The target is the flagellar basal body P-ring formation protein FlgA from Parvularcula.

Target sequence: MGASASKIVALGIGIGLSCFSGAGAEVVAVRALPKGTVLSADMVETSKHGEATPLLGQQLRRPIYKGKPINLSDTEEPDLVERQSQVLVQFRRGGLLLTISGRALRSGGLGEQIPVLLDSRRQPLSARVVGHGTVEVGR

Starting nanobody sequence: EVQLVESGGGQVETGGSLRLSCQASGSISTISRMAWFRQRPGKEREFVATIKSSDGSTTYGSSVKGRFTISRDNAKSTVYLQMNSLKPEDTAVYYCYARYYRDESWGQGTQVTVSS

In silico complex, binder last:
Amino acid sequence: MGASASKIVALGIGIGLSCFSGAGAEVVAVRALPKGTVLSADMVETSKHGEATPLLGQQLRRPIYKGKPINLSDTEEPDLVERQSQVLVQFRRGGLLLTISGRALRSGGLGEQIPVLLDSRRQPLSARVVGHGTVEVGR
Amino acid sequence: EVQLVESGGGQVETGGSLRLSCQASGSISTISRMAWFRQRPGKEREFVATIKSSDGSTTYGSSVKGRFTISRDNAKSTVYLQMNSLKPEDTAVYYCYARYYRDESWGQGTQVTVSS
């Protein structure tokens, strides 16, 4: 039993009082960051340069308000196709592979169906994300 | 970081079956998705199947749908590809793939050869 303030009130540990949580190791949002934001260095503030590194390039699962900490559990894999980005649209017909340029109307990860608009068409097609900036029309 | 090791490749007759395994190690709790790709001789790498860590949902490439099944065993940190009704055109090097945060990892590949 050491000093009383830190010791007996071990019950107050839930506040992150202990140094093992890395006081000053927090990565905080410098502004409100919506769900889906892909984190970059200008969006975060940390006491140590390297502490944000695992978070950079990750996508937020939920909004984070200005000044609030950002943890790895708040992030997820970035989508392979971003909404409004240019995509390669692949069509497979009788052993042939055709590739046409289009634009994704929603973000998506590997295997997800998203609507894609070809440059020459007015109605979107449903396509499956199969790689970085690449979708396949079919099933 | 995540390391992936494939196994289970080999030679099989048309109509036969094989099961590929991919064991993950390292920062495996950070994996959000695992997948199989293949590269047939003289062709570009092709998406085969994927499984999402969060809910176990699966998606398949059009050329293998109905014949191949991706599954996982969380206790072994292993993803499987059950390949049934194999055809000569399924001959390829099969690669395991994992997504984790901003990174991705590829296995070394395992050869599958389907003889006539």

All structures and binding outcomes described here are computational estimates, and none has been measured.

The first candidate carries Arg33Gly, Thr50Ala and Tyr101Asn. In the starting binder, Arg33 of CDR1 forms a salt bridge with FlgA Glu77 and joins Thr50 of CDR2 against FlgA Leu110, while Tyr101 of CDR3 grazes FlgA Gln58. The candidate underperforms in silico and has no reliable modelled placement. Lost charge pairing and packing may both contribute, and the start remains the working design.

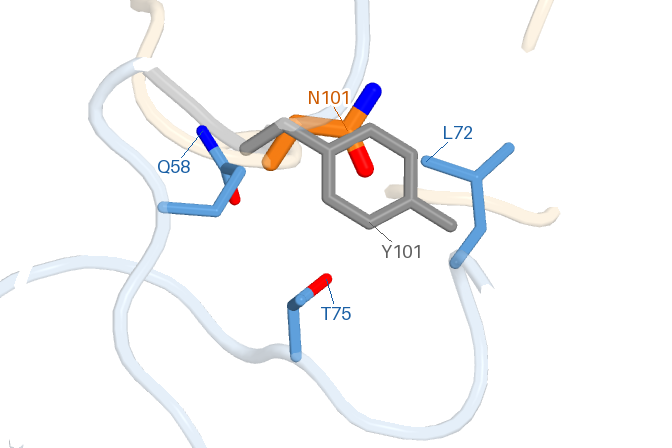
Tyr101Asn overlaid on the earlier pose near FlgA Gln58, with the old side chain gray, the new one orange and target residues blue. The close-ups each come from a single predicted structure, whose polar contacts are dashed; the text follows the consensus of the predictions, so the two can differ.

Next come Thr59Leu, Tyr101Leu and Arg102Asp. Thr59 in CDR2 rests on the target's Gly111 and Arg128, and in CDR3, Tyr101 brushes its Gln58 and Arg102 meets its Gly57. Predicted binding is far weaker, with no dependable structure to show which substitution is responsible.

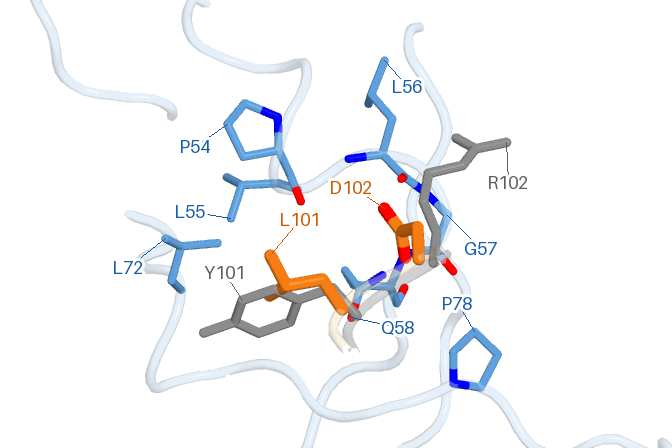
Tyr101Leu and Arg102Asp overlaid on the earlier pose near FlgA Gly57 and Gln58.

Thr59Asn, Tyr101Phe and Arg102Glu alter the same contacts. This candidate underperforms in silico, and its placement is uncertain. Both sets reverse the charge at binder position 102, a possible liability that neither isolates.

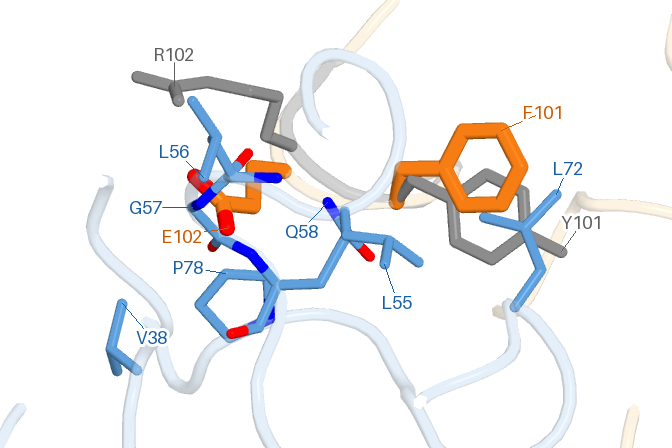
Tyr101Phe and Arg102Glu overlaid on the earlier pose near FlgA Gly57 and Gln58.

Within CDR3, Tyr97Glu replaces a residue that skims FlgA Leu110, while Tyr101Arg and Arg102Gln change those beside FlgA Gln58 and Gly57. The combination is predicted to bind more weakly. Its contacts are unresolved, though a carboxylate would plausibly be a poor neighbour for leucine.

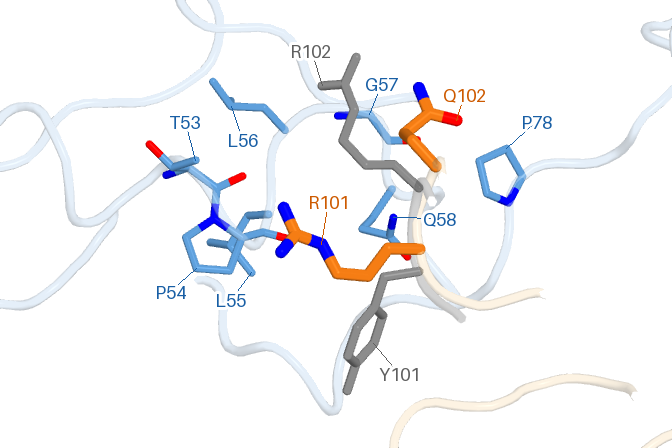
Tyr101Arg and Arg102Gln overlaid on the earlier pose near FlgA Gly57 and Gln58.

Arg99Gln alone replaces a CDR3 arginine that pairs with the target's Glu77. It underperforms in silico and yields no trustworthy pose. The neutral amide probably surrenders the salt bridge without supplying anything in return.

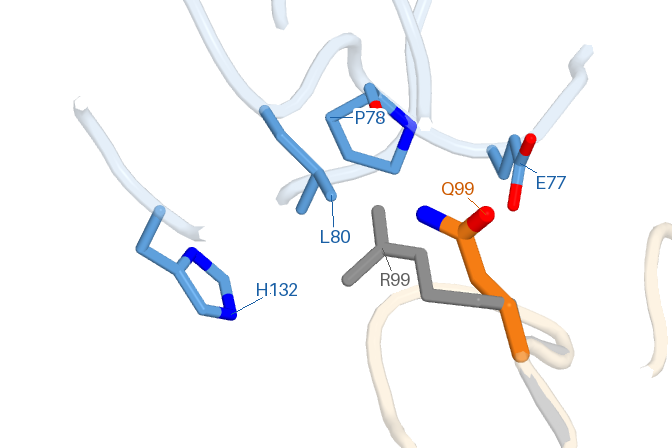
Arg99Gln overlaid on the earlier pose near FlgA Glu77 and Leu80.

Tyr101Leu, Asp103Ser and Glu104Gln affect lightly engaged CDR3 residues: Tyr101 grazes FlgA Gln58, Asp103 has no steady partner, and Glu104 just reaches FlgA His132. Predicted binding is about the same, so the working design stands. The binder sits differently, with Leu101 against FlgA Glu112 and Gln104 brushing FlgA Leu72 and Ser73, an arrangement that apparently offers no net advantage.

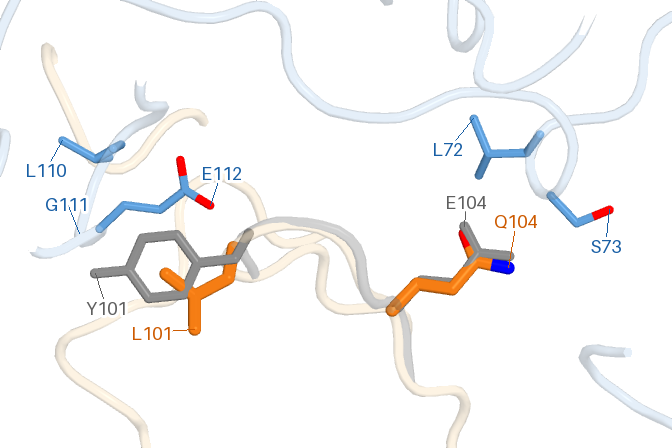
Tyr101Leu and Glu104Gln near FlgA Leu72, Ser73 and Glu112, with the old binder overlaid on the new pose.

Arg99Trp exchanges the arginine bridging to FlgA Glu77 for a large aromatic residue. Weaker binding is predicted, and no convincing placement emerges. In this background, the indole seems unable to make up for the lost charge pair.

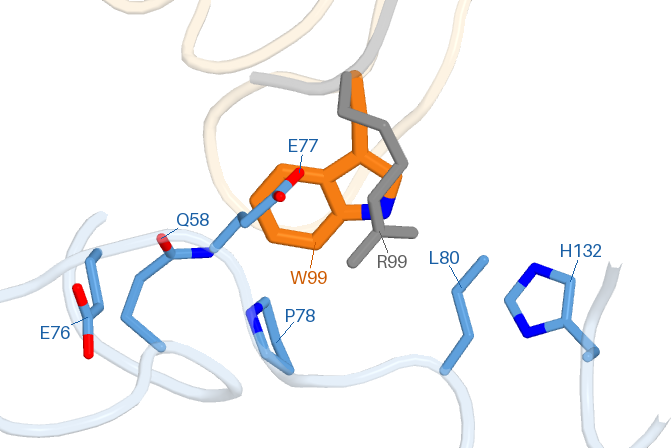
Arg99Trp overlaid on the earlier pose near FlgA Glu77, Leu80 and His132.

Another candidate combines Arg33Tyr, Thr50Ile and Arg102Ser. Arg33 pairs with the target's Glu77 and shares its Leu110 with Thr50, while Arg102 touches its Gly57. The set underperforms by a wide margin in silico. Without a reliable structure, crowding by the larger isoleucine and loss of the Arg102 contact are only possibilities.

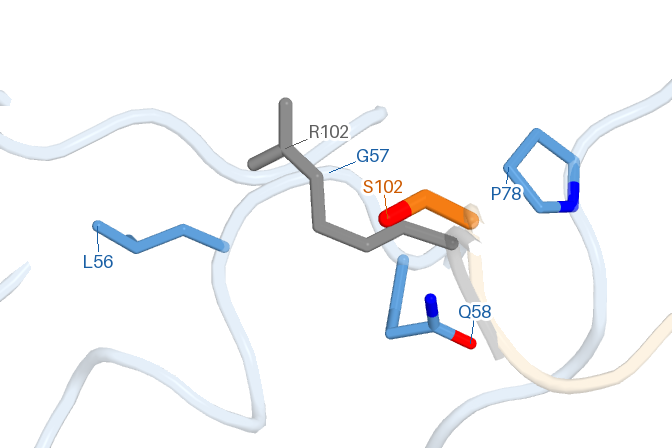
Arg102Ser overlaid on the earlier pose near FlgA Leu56 and Gly57.

Ser32Arg lengthens a CDR1 side chain that scarcely reaches FlgA Glu77. The candidate is predicted to bind more tightly and becomes the working design. Arg32 hydrogen-bonds to the target's Gln58, Thr75 and Leu72 backbone and lies against its Leu72 and Glu77, while binder Tyr101 gains contact with FlgA Pro54. The longer side chain probably brings hydrogen-bond donors to polar groups beyond the reach of serine.

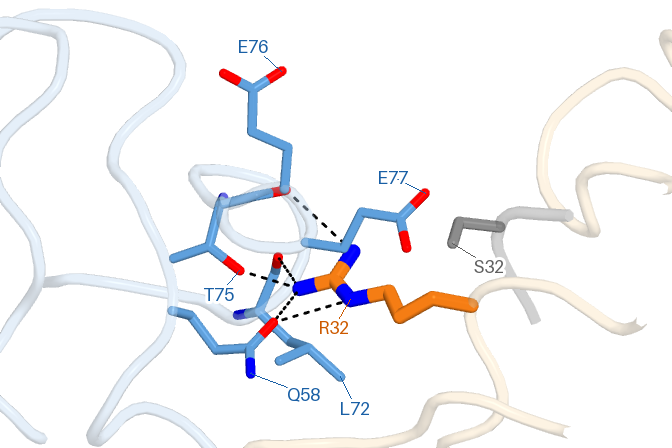
Ser32Arg among FlgA Gln58, Leu72, Thr75 and Glu77.

Arg32Asn, Arg33Tyr and Arg99Tyr then replace that new arginine and those paired with FlgA Glu77. In the working design, Arg33 also holds the side chain and backbone of FlgA Leu110, and Arg99 reaches FlgA Leu80 and the Pro78 backbone. The trio outperforms in silico and is carried forward.

In a shifted pose, Asn32 keeps the hydrogen bond to FlgA Gln58 and meets FlgA Glu77 and Pro78. Tyr33 lies across the target's Glu77, Leu80, Gly109 and Leu110 and hydrogen-bonds to its Pro78 backbone. Tyr99 rests on FlgA Leu80 and bonds to FlgA His132. Binder Lys52 and the Ser53 backbone now engage FlgA Glu77, although binder Phe47 and Thr59 give up some contacts. Tyrosine may suit this mixed surface because its ring covers nonpolar atoms while its hydroxyl can satisfy polar ones, but no single substitution can be credited.

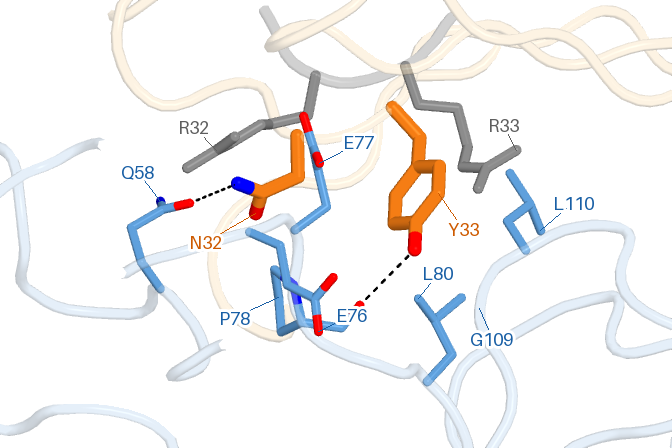
Arg32Asn and Arg33Tyr among FlgA Gln58, Glu77, Pro78, Leu80 and Leu110.

Ser53Arg, Ser54Phe and Tyr101Asn change the CDR2 serines that hydrogen-bond to FlgA Glu77, along with the tyrosine now on FlgA Gly57. Binding is predicted to be far weaker, and the pose is unresolved. Bulky residues may keep the loop backbone away from the glutamate, and phenylalanine lacks the hydroxyl that Ser54 offers it.

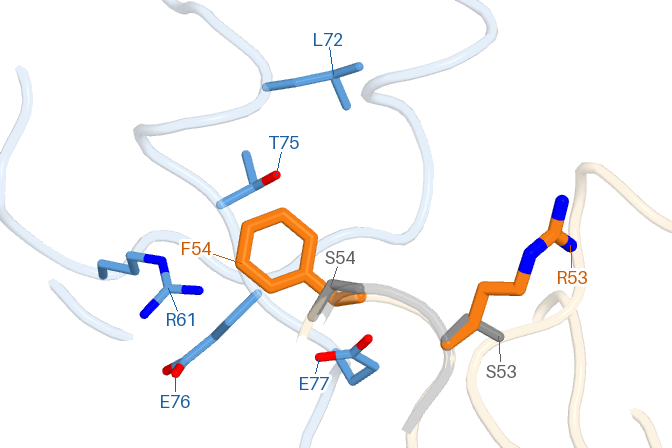
Ser53Arg and Ser54Phe overlaid on the earlier pose near FlgA Arg61, Glu76 and Glu77.

Tyr101Leu by itself replaces the ring lying on FlgA Gly57. It performs about equally in silico and is not adopted. Leu101 settles against FlgA Leu56, while binder Ser53 and Glu104 gain hydrogen bonds to the target's Glu77 and His132 backbone, respectively. These added contacts bring no evident predicted benefit.

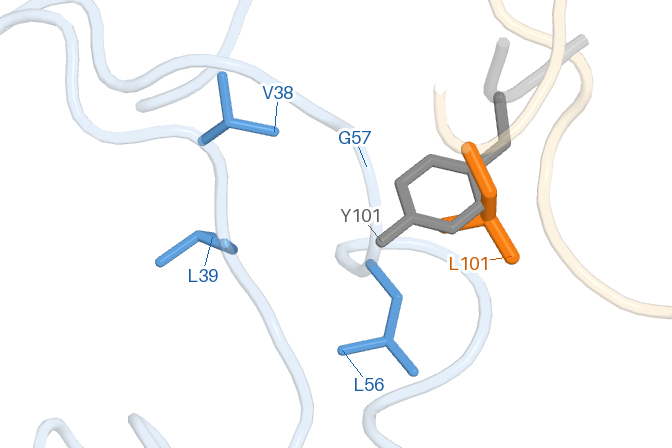
Tyr101Leu beside FlgA Leu56 and Gly57.

Thr59Phe, Tyr101Leu and Asp103Ser come together in the following candidate. Thr59 touches FlgA Gly111, Tyr101 touches FlgA Gly57, and Asp103 lacks a steady partner. Tighter binding is predicted, and all three enter the working design. The pose shifts, with Phe59 covering the target's Gly111 and Glu112, Leu101 meeting its Leu56, and Ser103 remaining free. Binder Thr30, Asn32 and Tyr33 gain packing on FlgA Pro54, Gly57 and Pro78, respectively, while Asn32 leaves FlgA Glu77. Since Tyr101Leu alone is neutral, the gain probably needs at least one of its companions. A flat ring over the exposed backbone of a glycine is a plausible contributor.

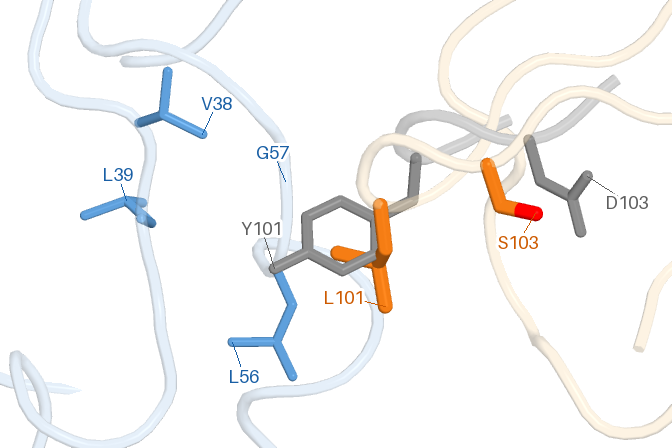
Tyr101Leu and Asp103Ser, shown with FlgA Leu56 and Gly57.

Tyr33Leu replaces a residue that now spans FlgA Glu77, Pro78, Leu80, Gly109 and Leu110 and hydrogen-bonds to the target backbone at Pro78 and Leu110. The candidate underperforms the working design in silico. Leu33 still touches the target's Glu77, Leu80 and Leu110, but the hydrogen bonds vanish, and binder Thr30 and Asn32 lose packing even as Tyr99 gains FlgA Pro78. Hydrophobicity alone appears insufficient here.

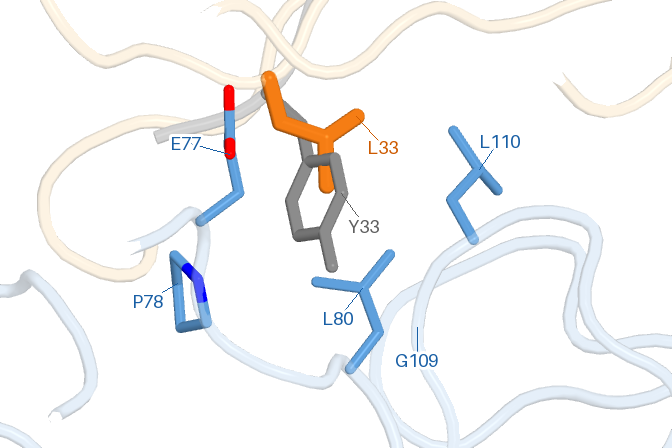
Tyr33Leu among FlgA Glu77, Pro78, Leu80 and Leu110.

Thr30Trp, Tyr33Ser and Thr50Tyr alter the same tyrosine together with the threonines on FlgA Pro54 and Leu110. This candidate is predicted to bind far more weakly and cannot be placed reliably. Serine may leave a gap while the new rings crowd sites that fit threonine.

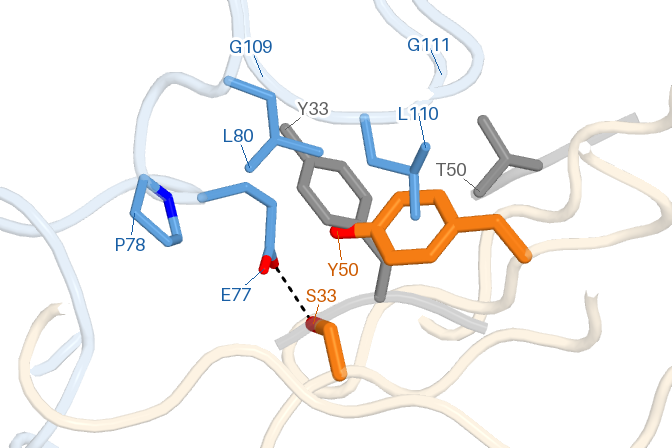
Tyr33Ser and Thr50Tyr overlaid on the earlier pose near FlgA Pro78, Leu80 and Leu110.

Ser29Gly, Tyr33Leu and Ser54Gly change that tyrosine, a CDR1 serine grazing FlgA Thr53 and Pro54, and a CDR2 serine that touches FlgA Glu76 and bonds to FlgA Glu77. The set underperforms heavily in silico. Gly29 has no steady contact, Leu33 retains only the target's Leu80 and Leu110, and Gly54 hardly reaches its Glu77. The drop is larger than for Tyr33Leu alone, plausibly because the Ser54 hydrogen bonds are lost and glycine loosens the loops.

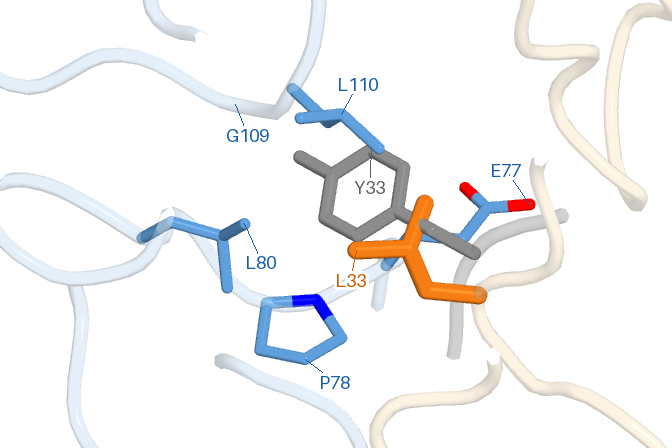
Tyr33Leu, shown with FlgA Glu77, Leu80 and Leu110.

The best design overall is the one completed by Thr59Phe, Tyr101Leu and Asp103Ser. Relative to the start it also carries Ser32Asn, Arg33Tyr and Arg99Tyr, and it is predicted to bind far more tightly, with a confidently modelled interface.

Final sequence: EVQLVESGGGQVETGGSLRLSCQASGSISTINYMAWFRQRPGKEREFVATIKSSDGSTFYGSSVKGRFTISRDNAKSTVYLQMNSLKPEDTAVYYCYAYYLRSESWGQGTQVTVSS

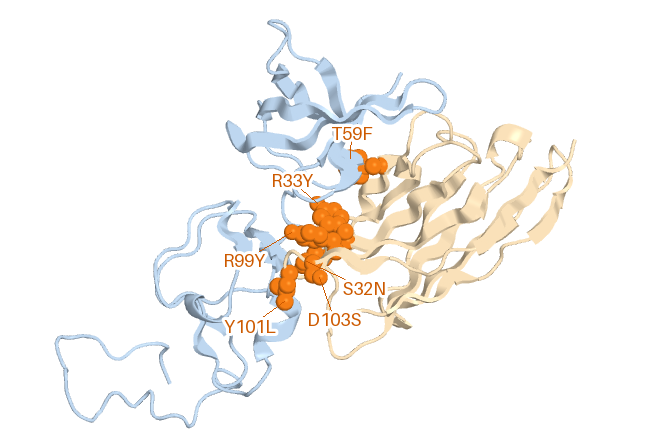
The final complex, with FlgA pale blue, the binder pale orange and side chains that differ from the start as orange spheres.

The predictions favor a binder that covers FlgA Pro78, Leu80 and Leu110 while hydrogen-bonding to the polar groups around them. At binder position 33, tyrosine does both and is preferred to leucine. Position 32 benefits from a polar side chain that reaches FlgA Gln58, as arginine and asparagine do. Small serines at binder positions 53 and 54 hold FlgA Glu77, while binder Thr50, Tyr97 and framework Phe47 surround FlgA Leu110. Aromatic residues at binder positions 59 and 99 are favored, though only on the evidence of combinations, and position 101 accepts tyrosine or leucine.

The predictions disfavor removing the Tyr33 ring, or giving up a salt bridge to FlgA Glu77 without compensating contacts. Less certainly, since these substitutions never appear alone, they also disfavor bulk at binder positions 50, 53 and 54, glycine at 54, and replacement of binder Arg102.